The surface this nanobody covers is mostly helical, a stretch of hydrophobic side chains bordered by arginines and glutamates, with a loop near the target's N-terminus along one edge. It belongs to an Acb2/Tad1 hairpin domain-containing protein from the Terrabacteria group, and the sequence may be just one domain of that protein. Every structure and effect described here is a computational prediction, judged at the interface and not measured.

Target: MSKETIARNFTYHKPTDEQDSLYQSIRAKGRELAELIEDKCPGSREKSLAMTKLEECVMWANASVARNISEGDAS

Starting nanobody: QVQLQESGGGLVQAGGSLRLSCAASGNIISRSLNGWYRQAPGKEREFVAGIARSGGTKYADSVKGRFTISRDNAKNTVYLQMNSLKPEDTAVYYCAVFLPDPEDPFYTRDYWGQGTQVTVSS

Predicted starting complex, target first:
């Protein structure tokens, strides 16, 4: 296992430019939807649950991007 | 600074069981999405199991019914109980934590452990 691979396994993983672009896009759309729900939906248990599920949705999407930490294989 | 330490890997015969543990530094397991991933030689890293902050779980199809993810928030630890192990389960298993920023729940940081080897002999 290379030194770079070992360091990646033991410390915070800094995203690649491609990963960062995806994180920003997902974050922006998630926030857009959250703001729409907050503004337009009446207060209710269903609204609170929807916000919780949206946060989880974004966390799972980010995890999908994060696990694809390939070494910059441009092909 | 978050550090993750996996343990519980080893050599086991097919049909056997192992329990992996992932201890986190700091009180973060309850606030994060926690996952187990694995990578066999010559293959890409693949999702095995995950547990959301709400407690909802997800599993890869290949391990469903055999593996169980759980956590103990008081011990700041995530577990993977692996039953009915097959040679195809042989891999390095990685603990992952996807921790949302306290000020922005849509921004997350990913943390990975060093990996623990699981080898299932036929």
């Amino acid at each position: 296992m290379s030194k770079e691979t070992i360091a990646r396994n033991f410390t915070y993983h800094k995203p690649t430019d491609e990963q960062d672009s995806l994180y920003q896009s997902i974050r922006a759309k998630g926030r857009e939807l959250a703001e729409l729900i907050e503004d337009k939906c009446p207060g209710s248990r269903e609204k609170s649950l929807a916000m919780t599920k949206l946060e989880e949705c974004v966390m799972w999407a980010n995890a999908s991007v994060a696990r694809n930490i390939s070494e910059g294989d441009a092909s | 600074q978050v550090q993750l330490q996996e343990s519980g890997g080893g050599l086991v015969q097919a049909g056997g069981s192992l329990r992996l543990s992932c201890a986190a530094s700091g009180n973060i397991i309850s606030r994060s999405l926690n996952g187990w991933y694995r990578q066999a030689p010559g293959k890409e890293r693949e999702f095995v199991a995950g547990i959301a902050r709400s407690g909802g779980t997800k599993y890869a199809d290949s391990v469903k019914g055999r593996f169980t993810i759980s956590r103990d928030n008081a011990k700041n630890t995530v577990y993977l109980q692996m039953n009915s192990l097959k040679p195809e389960d042989t891999a390095v298993y990685y603990c992952a934590v996807f921790l949302p920023d306290p000020e922005d729940p849509f921004y997350t940081r990913d943390y990975w452990g060093q990996g623990t080897q699981v080898t299932v002999s036929s």

Numbering runs sequentially along each chain, without an antibody scheme. At the start, the binder's CDR3 lies across the target's helices, with Phe106 reaching from Arg27 to Val58. CDR1 and CDR2 meet the target around Glu55, Glu56, Met59 and Trp60, while framework residues reach Trp60, Arg67 and the edge loop. Each mutant is made from and compared with the baseline, the best design so far. Mutations are always in the binder.

T108I, in CDR3, scores above the starting design. Thr108 hydrogen-bonds to the target's Asn62, whereas isoleucine gives up that bond and rests against both Asn62 and Met59. Covering the methionine with a nonpolar side chain is probably worth more than the polar contact. Elsewhere, the binder's Trp112 gains contacts with Thr11 and Ala66, and its Asp104 loses a salt bridge to Arg27. This mutant becomes the baseline.

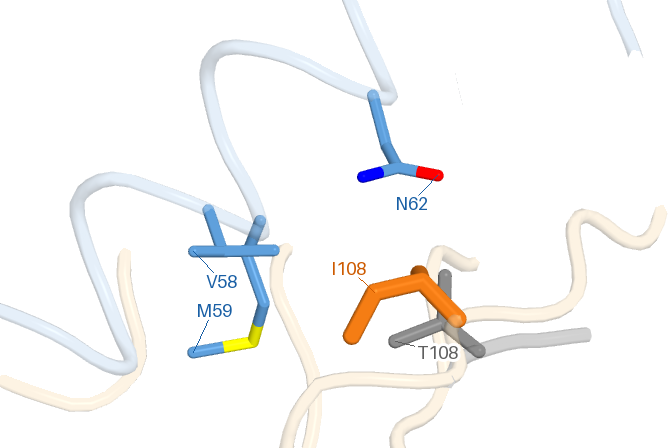
T108I beside Val58, Met59 and Asn62, with the old side chain in gray, the new one in orange and target residues in blue. Throughout, dashed lines are the polar contacts of just the one model drawn; the text counts only contacts that most of the models share.

G50K with R53H, both in CDR2, scores far below the baseline. Gly50 only grazes the target's Trp60, while Arg53 forms a salt bridge with Glu55 and lies against Met59. The mutant cannot be placed reliably on the target. A lysine may be too large for the glycine's position, but the pair does not separate the two effects.

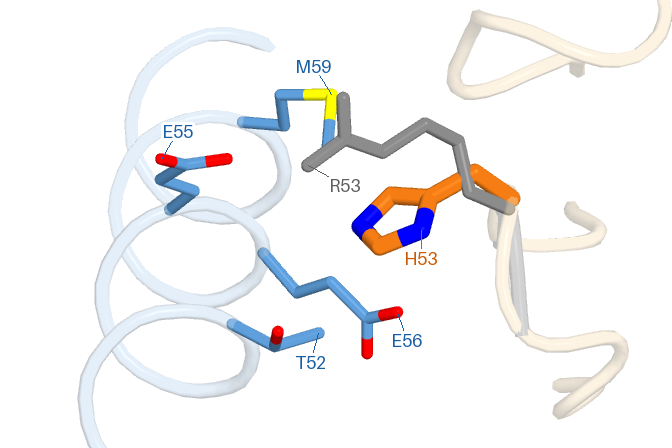
R53H laid onto the baseline pose, with target Thr52, Glu55, Glu56 and Met59.

With K58E in CDR2 and Y107L in CDR3, computed binding goes up. Each new residue keeps its predecessor's partner, Glu58 against the target's Trp60 and Leu107 against Arg27. The binder's Asp104 recovers its salt bridge to Arg27, and Tyr111 now touches Thr11. The smaller leucine may let the arginine settle nearer the aspartate, though neither mutation can be credited alone. Both enter the baseline.

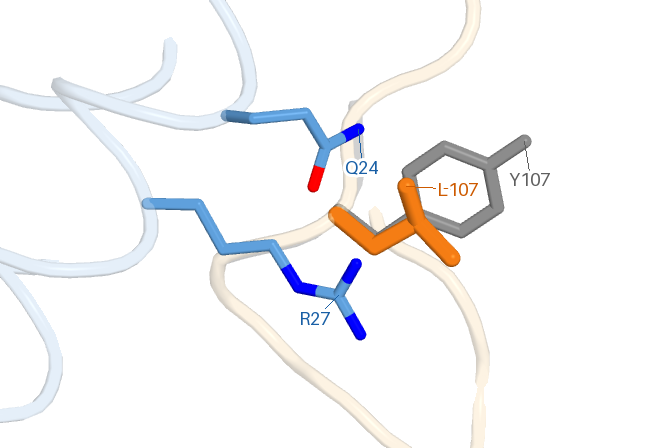
Y107L with target Gln24 and Arg27.

R53T leaves computed binding about level. The salt bridge to the target's Glu55 gives way to a hydrogen bond with Glu56, and contact with Met59 remains. One polar partner apparently substitutes for the other, so this CDR2 position need not be charged. The baseline keeps Arg53.

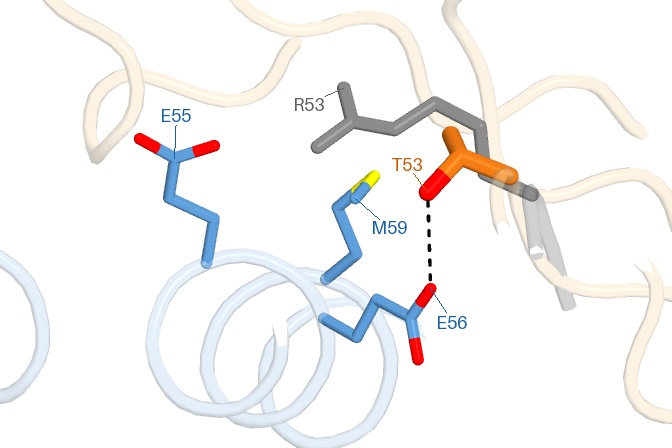
R53T with target Glu55, Glu56 and Met59.

The CDR3 mutant D110F is a poorer predicted binder. Asp110 touches the target's Ala66, and phenylalanine extends that to Tyr23 and Asn62, but the neighboring Arg109 and Tyr111 of the binder both lose Tyr12. The ring's added contact evidently does not make up for what is lost.

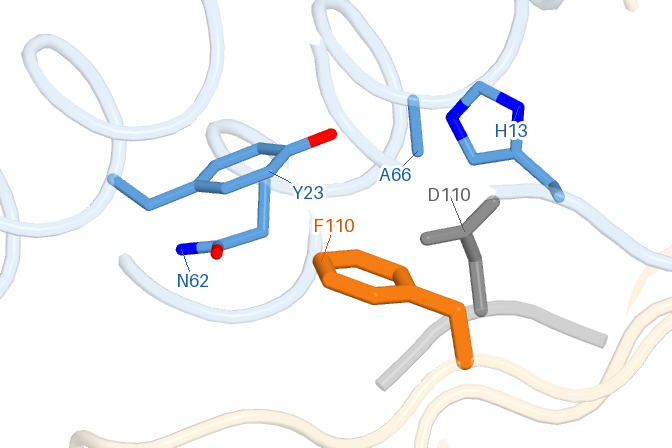
D110F with target His13, Tyr23, Asn62 and Ala66.

D110K, at the same position, is computed to be favorable. Lysine leaves Ala66, lies along the target's Tyr23 and Asn62, and hydrogen-bonds to Asn62. The Tyr12 contacts disappear just as with phenylalanine, so the likely difference is a flexible chain whose tip can donate a hydrogen bond. In CDR2, Ala52 picks up the target's Glu56 as Ser54 loses a backbone hydrogen bond to it. Lys110 is carried forward.

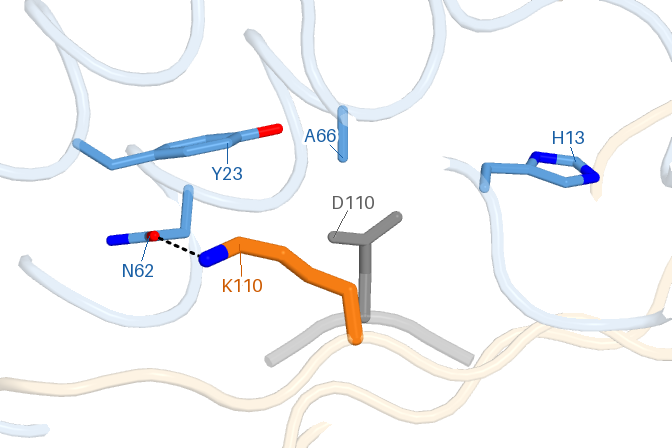
D110K with target His13, Tyr23, Asn62 and Ala66.

Combining F106Y and I108K in CDR3 sends computed binding sharply down. In the baseline, Phe106 nestles among the target's Arg27, Gly30, Arg31, Ala34, Leu54, Glu55 and Val58, and Ile108 now covers Val58 as well as Met59 and Asn62. No dependable complex is predicted for the mutant. Both mutations bring polar groups into largely nonpolar surroundings, and either could be responsible.

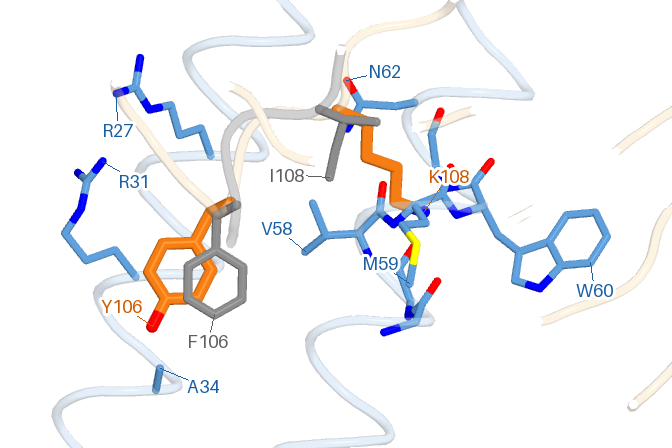
F106Y and I108K laid onto the baseline pose, with target residues including Arg27, Arg31, Ala34, Val58, Met59 and Asn62.

The CDR3 pair I108F and K110I is computed to be strongly unfavorable. Phe108 meets the same target residues as isoleucine, while Ile110 keeps Tyr23, touches Ala66 and loses Asn62 along with its hydrogen bond. That lost bond and a poorly fitting ring are both plausible causes.

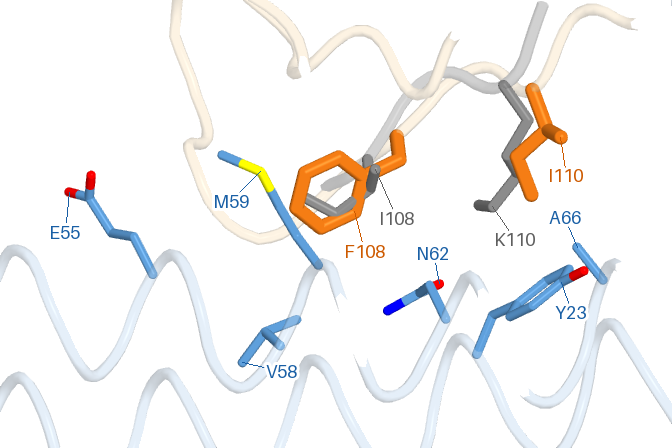
K110I and I108F with target Tyr23, Glu55, Val58, Met59, Asn62 and Ala66.

I108T, which restores the original residue, scores below the baseline. Threonine regains its hydrogen bond to the target's Asn62 and still touches Met59, but falls short of Val58. This agrees with the first mutant in suggesting that nonpolar coverage matters more here than the hydrogen bond.

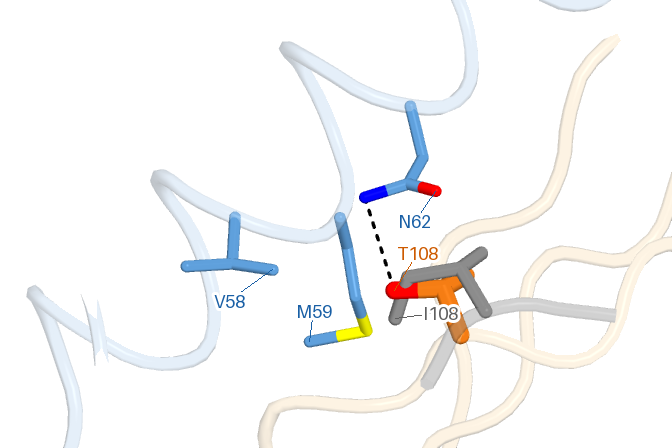
I108T with target Val58, Met59 and Asn62.

F106V makes a much poorer predicted binder. Its position on the target is too uncertain to assign contacts. Valine is hydrophobic too, but probably too short to fill the hollow that the ring occupies between the target's Gly30, Ala34, Leu54 and Val58. With no other mutation involved, this points to Phe106 as an anchor.

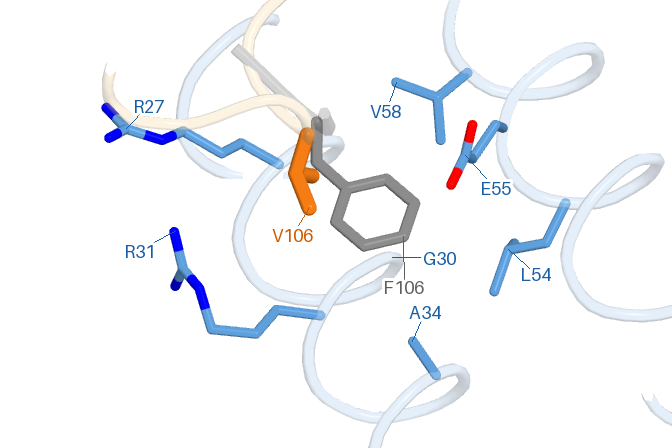
F106V laid onto the baseline pose, with target Arg27, Gly30, Arg31, Ala34, Leu54, Glu55 and Val58.

Computed binding falls steeply with I108M. Methionine touches the target's Val58, Met59 and Asn62 just as isoleucine does, so the contacts do not explain the drop. Shape may matter, since isoleucine and the more mildly penalized threonine are both compact and branched near the backbone, while methionine is long and flexible.

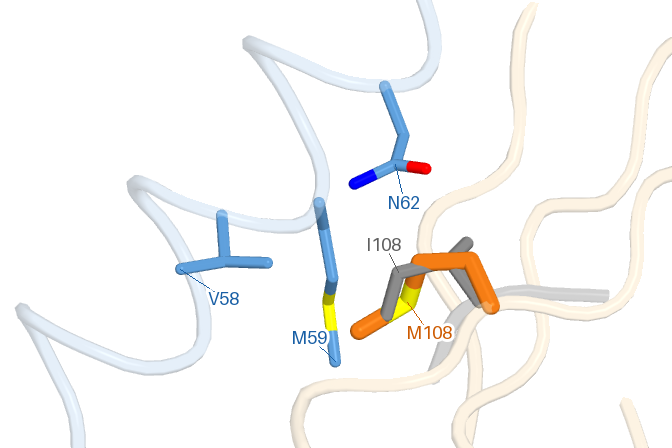
I108M with target Val58, Met59 and Asn62.

In CDR1, S32W scores well below the baseline. Ser32 just brushes the target's Met59, and with tryptophan the model finds no convincing placement for the binder. So large a ring could crowd the interface or disturb the loop.

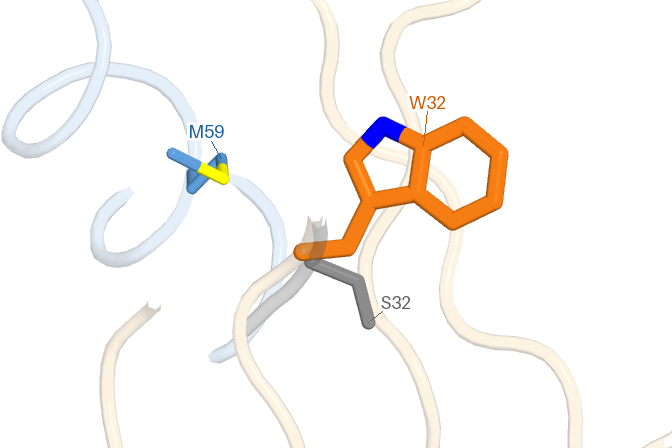
S32W laid onto the baseline pose, with target Met59.

G50R in CDR2 is computed to be very unfavorable. Arginine makes fuller contact with the target's Trp60 than glycine does, but brings its positive charge close to Arg67. The binder shifts, separating its Phe47 from Trp60 and Ala52 from Glu56, and breaking the salt bridge between Arg53 and Glu55. Bulk and repulsion probably both contribute, which would also fit the earlier mutant with lysine here.

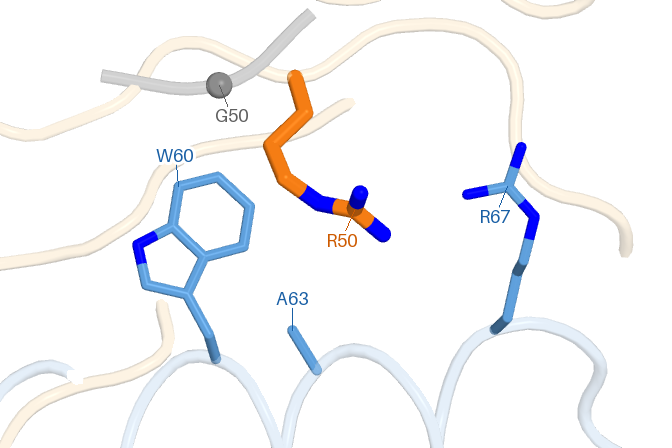
G50R with target Trp60, Ala63 and Arg67.

For L107G in CDR3, computed binding goes down a long way. Leucine leans on the target's Arg27, as tyrosine did before it, and the glycine mutant has no well-determined binding position. Glycine removes that contact and may also loosen the backbone right beside Phe106.

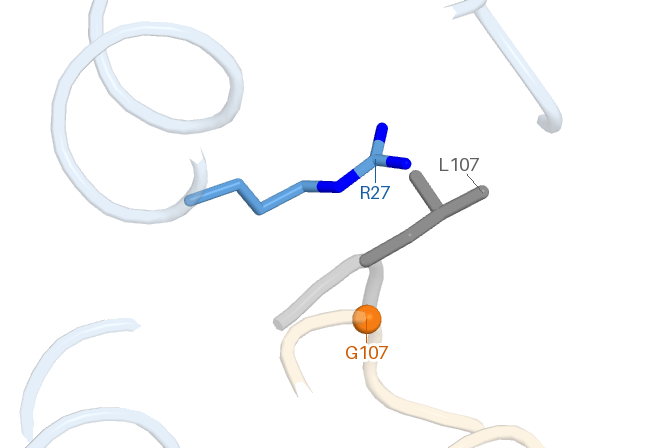
L107G with target Arg27.

S32D scores far below the baseline. As with tryptophan, replacing this CDR1 serine leaves no trustworthy complex, which its slight contact with the target's Met59 does not explain. Aspartate is small, so bulk cannot be the whole story, and the serine may help shape the loop.

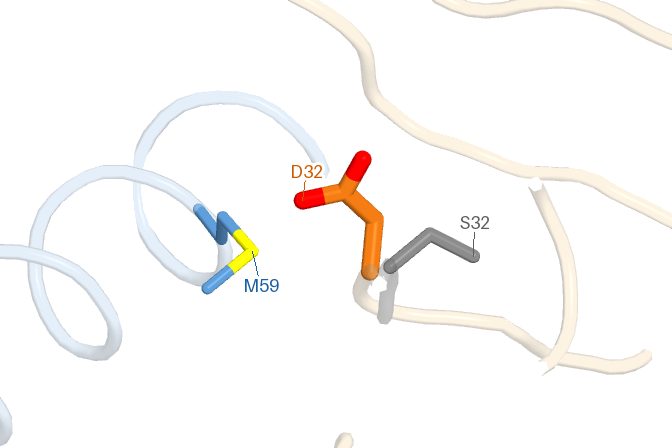
S32D laid onto the baseline pose, with target Met59.

The CDR1 mutant L33D is a far poorer predicted binder. Leu33 sits against the target's Met59 and Trp60, and with aspartate the binder can no longer be positioned with confidence. Burying a carboxylate against those nonpolar side chains is likely to be costly.

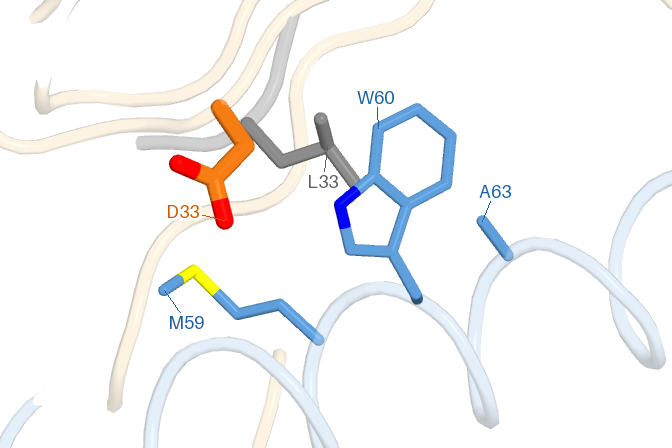
L33D laid onto the baseline pose, with target Met59, Trp60 and Ala63.

Pairing L33A in CDR1 with P102E in CDR3 lowers computed binding greatly. Alanine keeps the target's Trp60 but loses Met59, and neither residue at position 102 touches the target consistently. The binder moves, so its Phe47 and Glu58 leave Trp60, Ala52 leaves Glu56, and Trp112 gains Ile69. A gap at position 33 could cause this, as could losing a proline that stiffens CDR3.

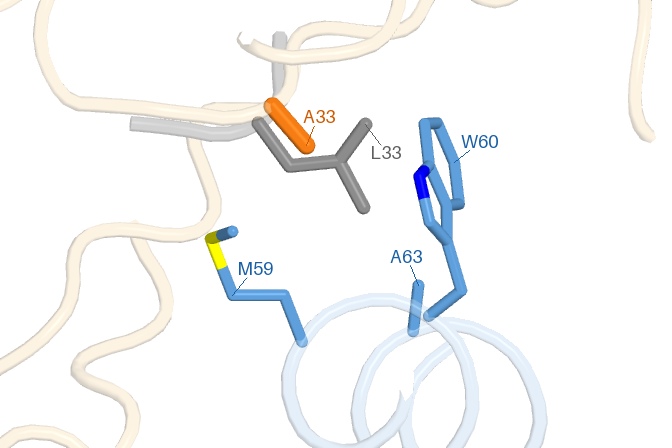
L33A with target Met59, Trp60 and Ala63.

L33M with A52F, in CDR1 and CDR2, is computed to be highly unfavorable. Met33 retains the target's Met59 and Trp60, and Phe52 adds Trp60 to the alanine's contact with Glu56. Nothing in these contacts accounts for the decline, though the two side chains may crowd each other around the tryptophan.

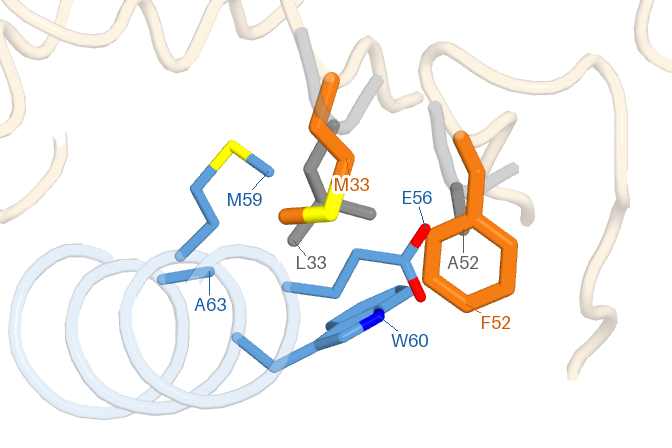
L33M and A52F with target Glu56, Met59, Trp60 and Ala63.

With F98Y and I108Q in CDR3, the mutant scores far below the baseline. Phe98 normally lies over the target's Ala63 and Ala66, and Ile108 over Val58, Met59 and Asn62, but this pair yields no reliable arrangement. Each mutation adds polarity over a mostly nonpolar surface, and their shares cannot be told apart.

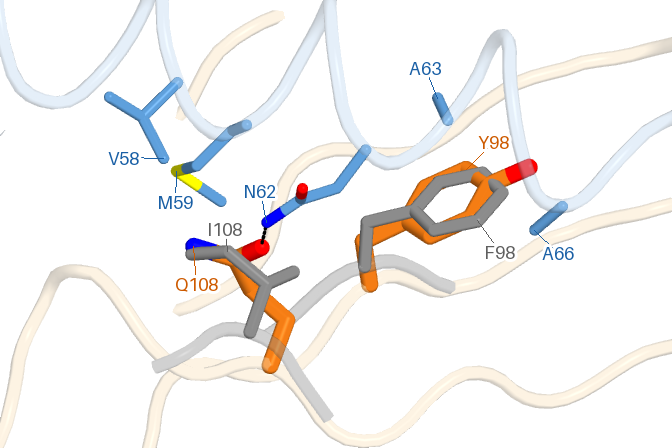
I108Q and F98Y laid onto the baseline pose, with target Val58, Met59, Asn62, Ala63 and Ala66.

The best design overall carries K58E, Y107L, T108I and D110K. It is a far better predicted binder than the starting nanobody, and its interface is modelled with confidence.

Final nanobody: QVQLQESGGGLVQAGGSLRLSCAASGNIISRSLNGWYRQAPGKEREFVAGIARSGGTEYADSVKGRFTISRDNAKNTVYLQMNSLKPEDTAVYYCAVFLPDPEDPFLIRKYWGQGTQVTVSS

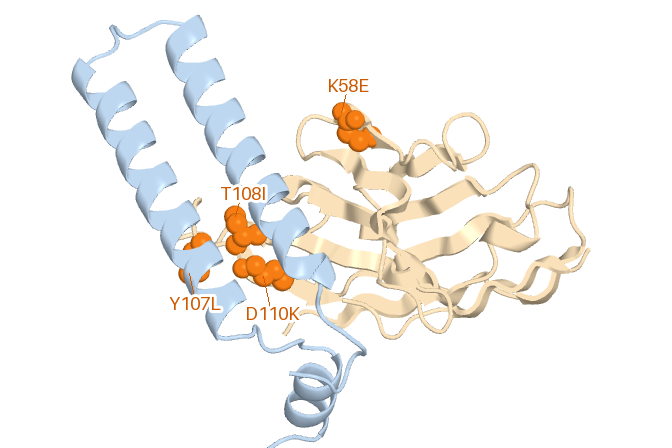
The final complex, with the target in pale blue, the binder in pale orange and side chains that differ from the start as orange spheres.

The predictions favor a binder that fits closely over the target's nonpolar helical surface. In CDR3, that means phenylalanine at 106 in the hollow by Ala34, Leu54 and Val58, a side chain such as leucine at 107 against Arg27, and compact, branched isoleucine at 108 over Val58 and Met59. Leu33 covers Met59 and Trp60, and Phe98 covers Ala63 and Ala66, although Phe98 is changed only as part of a pair.

Around that core, the predictions favor polar partners. Lysine at 110 hydrogen-bonds to the target's Asn62, position 53 does about equally well with arginine facing Glu55 or threonine facing Glu56, and the unmutated Asp104 pairs with Arg27 and Arg31. They weigh against shrinking positions 106 or 107, putting methionine or threonine at 108, an aromatic ring at 110 or an acid at 33, and replacing Ser32 with tryptophan or aspartate. Position 50 is best left as glycine, and a long positive side chain there, close to the target's Arg67, is one to avoid.